# Substitutions at the interface of a nanobody and a bacterial protein

The target is a carboxymuconolactone decarboxylase-like domain-containing protein from Pseudomonadota.

Target sequence: MARLTVHTQETAPAGAKPYLEKIHEMMGMVPNVFGVFANAPVALQCYQELNQINAKTQFSPVEIEVIQITTAAYNQCQFCLAAHSVMAKQKLAFDDDFLTALQTGNPVDHKKYAALQAFTRAILENKGNVSDQELANFFAAGYTQQHVLEVFVGVSLATLTNYVNNLAHPEINPEWTEFAANLPETDPSAPKAYYL

Starting nanobody, numbered sequentially along the chain: QVQLQESGGGSVQAGGSLTLSCAASGYIYGIFNMGWFRQAPGKENEGVAAIYFMFGKTTYADSVKGRFTISRDNAKDTVYLRMNSLKPEDTAIYYCASYVLEKGSGEFYEYWGQGTQVTVSS

Structure prediction before any mutation:
């Protein structure tokens, strides 16, 4: 059972209704995570605007999902892994082995994307306190100082939804249940709520 | 720049079948849905069918349920409208439309194709 109210378009506070209407128009339904966000209209606004800002980064669509999935796997958010796995398979045609590596925190078989994955994880593990060598490795892979800052944009976006889901325990929407049932285990050493 | 291209229109006799396709191209972060609208001569646009990518949900106008099927090919960013048991009243220009999160600009935009003619003779 969810720890916070999961709103619908009908039950949501007035300030959240326009955002939920847009989500329904775009997606054909309202994912339960956004029903949770609707408890605080500015939090829902923050998600929407940060998502749009993230689309402005220099990262390609593949690189954006490398950051999103790496962050969700590290933060152990099954809801977010399900959603981003669907996006990765449906619109980016991710190779199954590549996607599984991201979901499980294992290095992907691609030199540049593995460097992005490793840098993203280093930021998360060390709370931004990456070593000189980790930073140098990221530059050596062909990334720039602008990319360094833009990883933080992506991590912020993913962590916002990851943490909300991890606190609120919304049920995964029925439309995604098959995907959620087939997800590999994430890092088992971190505390896991009752989430699937 | 994002573009939608329809294809597969043409002329058929009543009872016949056609399949339309709509392909999205451009610098896209995410496609959220693709759908079909039609406009018959002297009439307003009406929604025909839509597919929502994240959840696989499909919708249909009552006038086409059971005869039309919308589907997609994930590998090609392409959506198909299979139209069976066509009737003269299905004659229209069919437009593809899609909500897209455009990479670069960060804007949610509704893009439209140029339209493809479907003509069903009795």
């Amino acid at each position: 059972m969810a720890r916070l109210t999961v709103h619908t378009q009908e039950t949501a506070p007035a300030g959240a209704k326009p955002y939920l209407e847009k989500i329904h128009e775009m997606m054909g339904m309202v994912p339960n995570v956004f029903g949770v966000f609707a408890n605080a209209p500015v939090a829902l606004q923050c998600y929407q605007e940060l998502n749009q800002i993230n689309a402005k980064t220099q990262f390609s669509p593949v690189e954006i999902e490398v950051i999103q999935i790496t962050t969700a796997a590290y933060n152990q958010c099954q809801f977010c892994l399900a959603a981003h796995s669907v996006m990765a398979k449906q619109k980016l045609a991710f190779d199954d082995d590549f996607l599984t590596a991201l979901q499980t925190g294992n290095p992907v078989d691609h030199k540049k994307y593995a460097a992005l994955q490793a840098f993203t994880r280093a930021i998360l593990e060390n709370k931004g306190n990456v070593s000189d060598q980790e930073l140098a490795n990221f530059f050596a892979a062909g990334y720039t100082q602008q990319h360094v800052l833009e990883v933080f944009v992506g991590v912020s976006l993913a962590t916002l939804t990851n943490y909300v889901n991890n606190l609120a325990h919304p049920e995964i929407n029925p439309e995604w249940t098959e995907f959620a049932a087939n997800l590999p285990e994430t890092d088992p050493s971190a505390p896991k709520a009752y989430y699937l | 720049q994002v573009q939608l291209q329809e294809s597969g229109g043409g002329s058929v006799q009543a009872g016949g079948s056609l399949t339309l396709s709509c392909a999205a191209s451009g610098y896209i972060y995410g496609i959220f849905n693709m759908g079909w609208f039609r406009q018959a001569p002297g009439k307003e646009n009406e929604g025909v069918a839509a597919i929502y990518f994240m959840f696989g949900k499909t919708t249909y106008a009552d006038s086409v349920k059971g005869r039309f099927t919308i589907s997609r090919d994930n590998a090609k960013d392409t959506v198909y409208l299979r139209m069976n048991s066509l009737k003269p009243e299905d004659t229209a220009i069919y437009y593809c439309a899609s909500y897209v999160l455009e990479k670069g600009s960060g804007e949610f935009y509704e893009y439209w194709g140029q339209g493809t003619q479907v003509t069903v003779s009795s």

All structures and binding outcomes here are computed predictions, not experimental measurements.

## 1. Y27W/F55I

The binder is altered by Y27W/F55I, and its predicted grip on the target tightens. In CDR1, Y27 only grazes target F59, S60 and P61, and W27 finds no lasting partner. In CDR2, the smaller, branched I55 keeps target M29 and E175 while trading M27 and W176 for G28. Isoleucine may fit this loop better, but neither substitution is tested alone. This design becomes the parent, on which further substitutions are made.

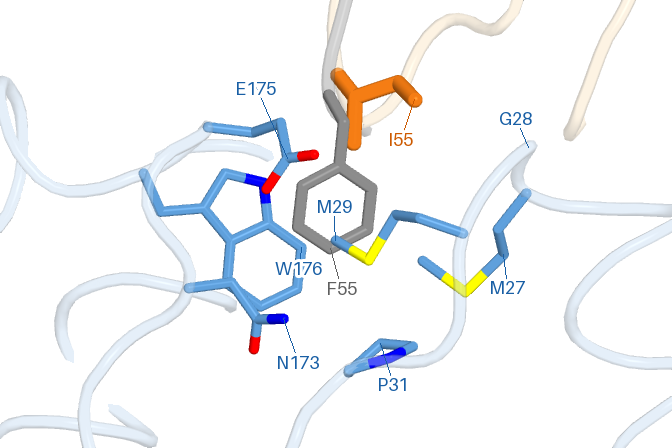
F55I near target M27, G28, M29, E175 and W176, with the old side chain gray, the new one orange and target residues blue. In every panel, a dashed line is a polar contact in that particular model; the text follows the consensus of the predictions, so the two can differ.

## 2. Y52R

In terms of predicted binding, Y52R is a large step backward from the parent. Binder Y52 rests against target M26, M27 and G28, whereas the arginine variant cannot be placed reliably. A flexible, charged side chain is probably a poor replacement for a flat ring on this largely nonpolar surface.

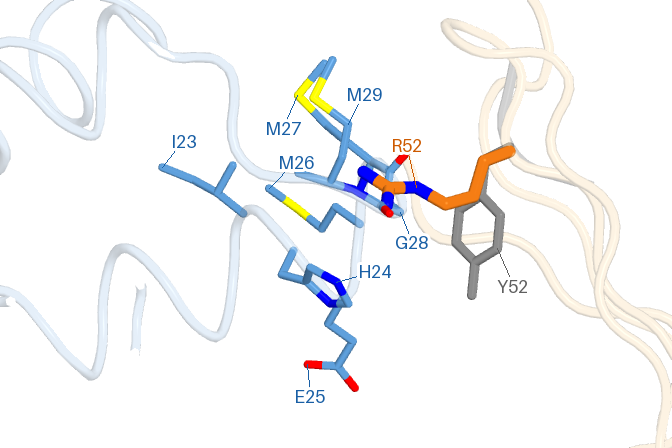
Y52R laid onto the parent's pose, beside target M26, M27 and G28.

## 3. Y29W/E102Y

With Y29W/E102Y in place, predicted binding falls. Binder W29 meets target P61 and I64 as the tyrosine does, while Y102 gives up the glutamate's faint contact with target A55. CDR3 also loses the hydrogen bonds from K103 to the target A55 backbone and from G106 to target Q52. Those losses may outweigh a new contact between binder F32 and target M87.

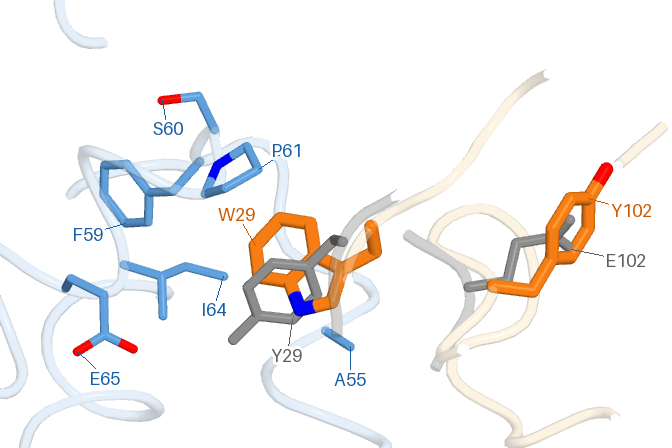
Y29W/E102Y with target A55, P61, I64 and E65.

## 4. Y29R/F108I

Here Y29R/F108I lowers predicted binding. Binder R29 leaves the nonpolar patch of target P61 and I64 to hydrogen-bond with the backbone of A55 and F59. Binder I108 keeps target M26 but no longer reaches Q52, and the same CDR3 hydrogen bonds disappear as in design 3. The new polar contacts apparently do not repay these losses.

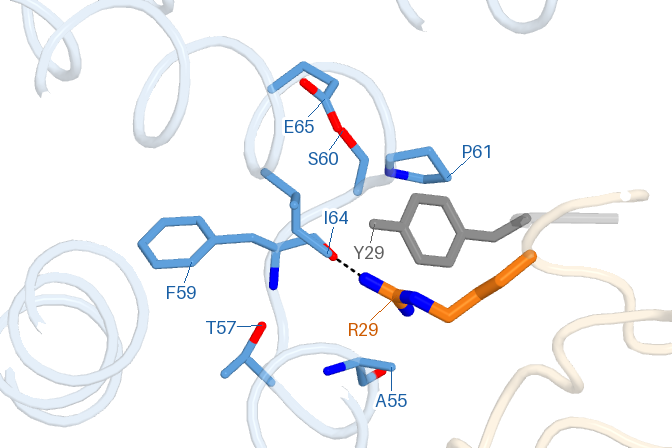
Y29R among target A55, F59, P61 and I64.

## 5. F32W/F108L

F32W/F108L leaves the binder's modelled grip about as it was. The larger W32 extends from target M26 onto M27 and M87, while binder L108 keeps target M26 and loses Q52. A gain at one site may offset a loss at the other, or both may matter little. The parent is retained.

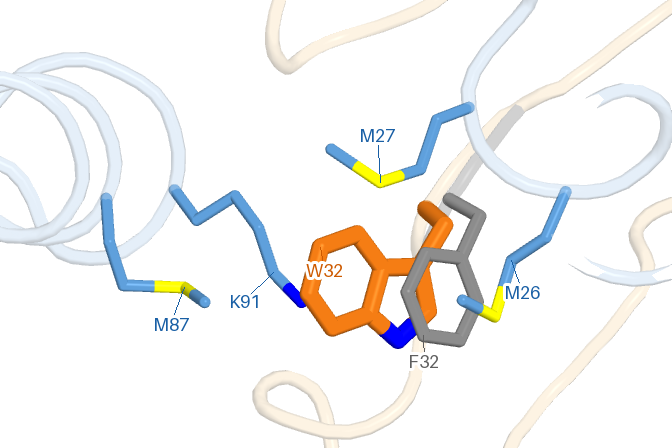
F32W beside target M26, M27, M87 and K91.

## 6. Y29R/Y52H

For computed binding, Y29R/Y52H is a major setback. In the parent, Y29 covers target P61 and I64, and binder Y52 covers target M26 through G28; the variant has no dependable binding mode. Because design 4 still docks with Y29R, suspicion falls on the smaller, more polar H52, though the combination could be responsible.

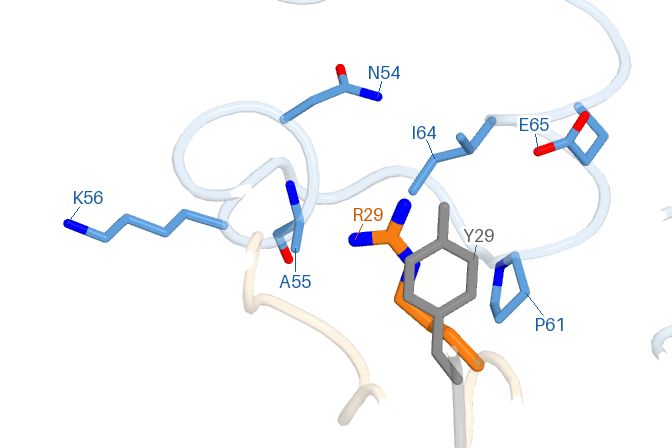
Y29R laid onto the parent's pose, near target A55, P61, I64 and E65.

## 7. I55V/G104F

With I55V/G104F in place, expected binding falls sharply. The shorter V55 holds target M29 and E175 but loses G28, whose backbone now bonds to binder K57. Binder F104 preserves the backbone hydrogen bond with target A55 and adds contact with Q58. These modest shifts do not explain so large a drop.

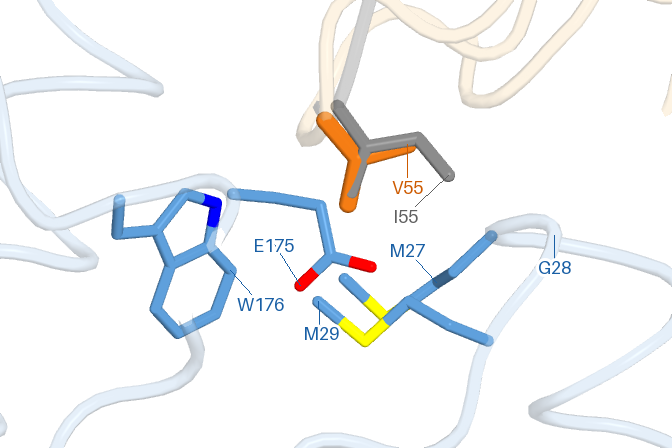
I55V near target G28, M29 and E175.

## 8. Y99V

Here Y99V raises predicted binding. Valine at this CDR3 position forfeits the tyrosine's hydrogen bond to target E25, but lies against both E25 and M26. Binder N33 also loses its bond to target E25. Meanwhile, binder L101 gains target N51 and Q52, and binder K103 settles against target A55, suggesting that a smaller residue lets the loop seat more closely. This design becomes the parent.

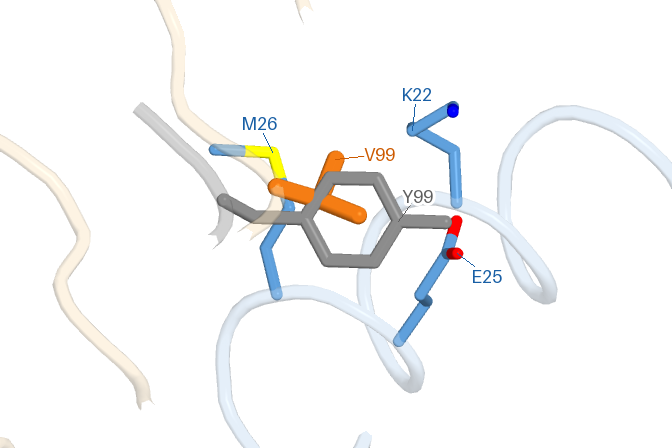
Y99V beside target K22, E25 and M26.

## 9. I28T/G104D

The binder is altered by I28T/G104D, which tightens its computed grip. Both positions give up backbone hydrogen bonds: T28 to target K91, and binder D104 to target A55. The aspartate only brushes target K56, although their opposite charges may help. In CDR1, W27 gains target A55, and binder Y29 gains target M87 and L92. Better nonpolar packing could explain the improvement, but the substitutions cannot be credited separately. Both pass into the new parent.

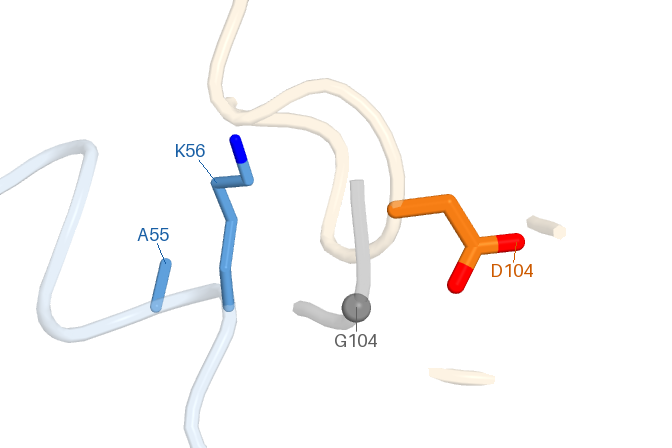
G104D near target A55 and K56.

## 10. Y29K

In terms of predicted binding, Y29K falls far behind the parent. Binder Y29 nestles among target P61, I64, E65, M87 and L92, hydrogen-bonding to E65 and, through its own backbone, to target K91. Lysine keeps only glancing contacts, and binder K57, L101 and G106 also lose interactions. Despite the nearby glutamate, positive charge seems no substitute for a ring with a hydroxyl.

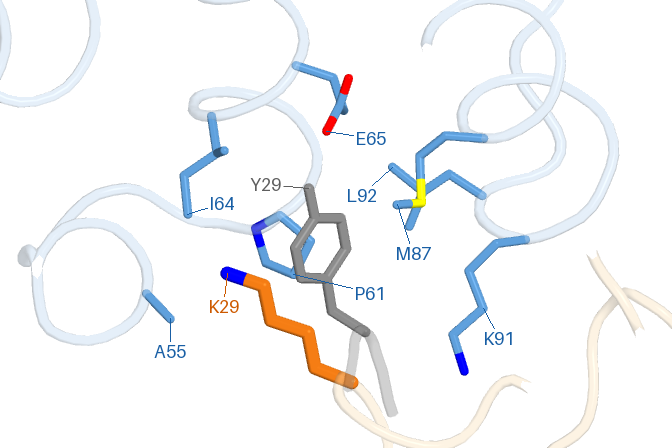
Y29K among target P61, I64, E65, M87, K91 and L92.

## 11. I55T/L101V

With I55T/L101V in place, modelled binding drops steeply. The smaller, polar T55 loses target G28 and W176. Binder V101 lets go of target Q52 and A55 and merely skims M26, while binder F108 also loses target Q52. Both substitutions shorten a hydrophobic side chain, so thinner packing at either site is a plausible cause.

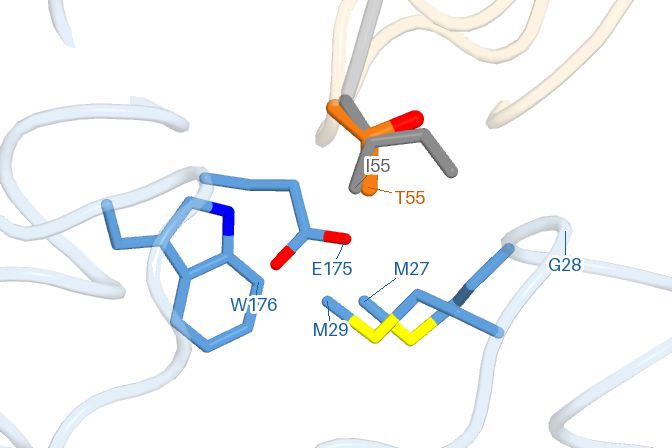
I55T beside target G28, M29, E175 and W176.

## 12. Y52N

Here Y52N greatly lowers predicted binding. The parent's tyrosine lies over target M27 and G28, and with asparagine no convincing complex emerges. Since a small neutral amide fails much as arginine does, the missing aromatic surface is a likelier explanation than charge alone.

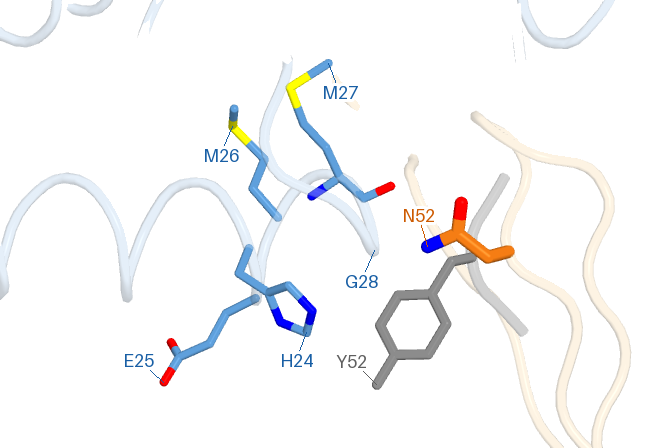
Y52N with target M26, M27 and G28.

## 13. G106L

G106L loosens the binder's predicted grip. The glycine's backbone hydrogen bond to target Q52 gives way to leucine contacts with E49 and Q52. Other interactions shift too: binder E102 gains a bond to target Q52, but binder Y29, K57 and V99 lose target M87, G28 and M26, respectively. Hydrophobic bulk against this polar patch may disturb the wider fit.

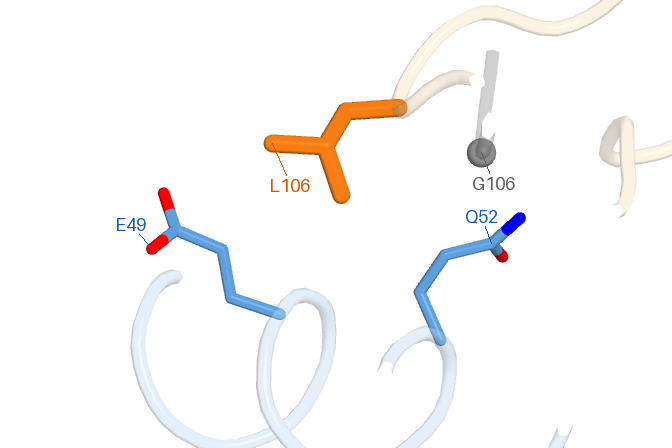
G106L near target E49 and Q52, with the parent laid onto the new pose.

## 14. Y52R/K103W

For expected binding, Y52R/K103W is a large step backward. It removes both the ring covering target M27 and G28 and the lysine that bonds to the backbone of target A55 and T57, and the variant's placement is uncertain. Y52R alone is similarly damaging in design 2, so little can be inferred about K103W.

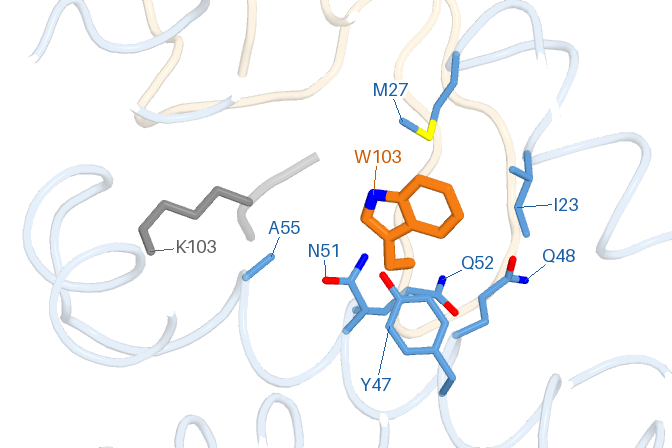
K103W laid onto the parent's pose, with target Q48, N51, Q52 and A55.

## 15. I31Y

With I31Y in place, predicted binding stays roughly level. Either residue hydrogen-bonds to target K91 through its own backbone, which may explain the tolerance. Nearby, binder T28 gains a backbone bond to target K91 as binder Y29 loses its own. The substitution is not carried forward.

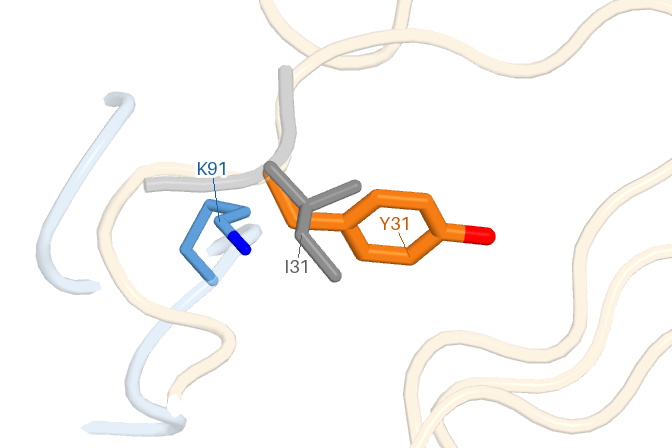
I31Y beside target K91.

## 16. G30S/S105R

Here G30S/S105R lowers computed binding severely. Before and after, binder position 30 only grazes target M26 and K91, and position 105 only grazes target K56. Binder W27 loses target A55, and binder E110 comes close to the similarly charged target E25. Repulsion there or between R105 and target K56 may contribute, as may lost glycine flexibility, but the contacts leave the cause unresolved.

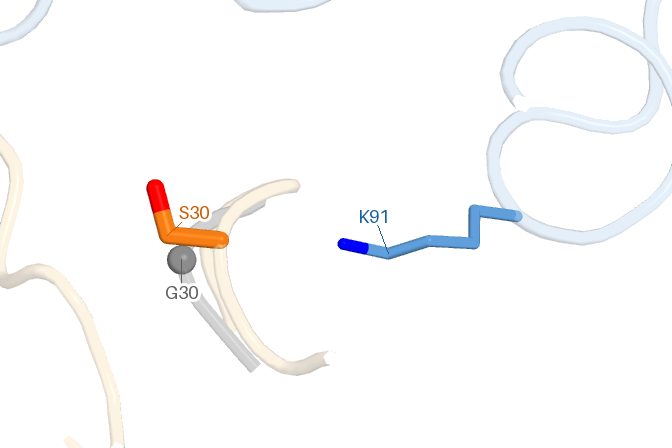
G30S near target K91.

## The best design and what the target favors

Design 9 is the best overall. It carries Y27W/I28T/F55I/Y99V/G104D and is predicted to bind far better than the starting nanobody, with a confidently modelled interface.

Final sequence: QVQLQESGGGSVQAGGSLTLSCAASGWTYGIFNMGWFRQAPGKENEGVAAIYFMIGKTTYADSVKGRFTISRDNAKDTVYLRMNSLKPEDTAIYYCASVVLEKDSGEFYEYWGQGTQVTVSS

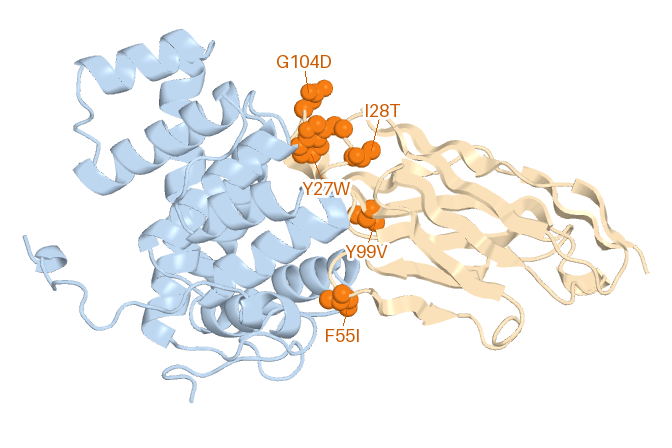
The final complex, with the target pale blue, the binder pale orange and the side chains of Y27W/I28T/F55I/Y99V/G104D as orange spheres.

The predictions favor a binder anchored by tyrosines: Y52 over target M27 and G28, and binder Y29 in the site formed by target P61, I64, M87 and L92, where it can bond to E65. Binder F32, M54 and F108 add nonpolar cover for the target's methionines. Isoleucine at binder position 55 and leucine at 101 appear suitable, although both are tested only in paired substitutions.

In CDR3, the predictions favor compact valine over tyrosine at 99 and glycine over leucine at 106. They accommodate aspartate at 104, with K103 bonding to the target backbone, while position 31 in CDR1 accepts either isoleucine or tyrosine. They argue against replacing binder Y52, putting positive charge at 29, shortening 55 and 101 together, or introducing I55V/G104F or G30S/S105R.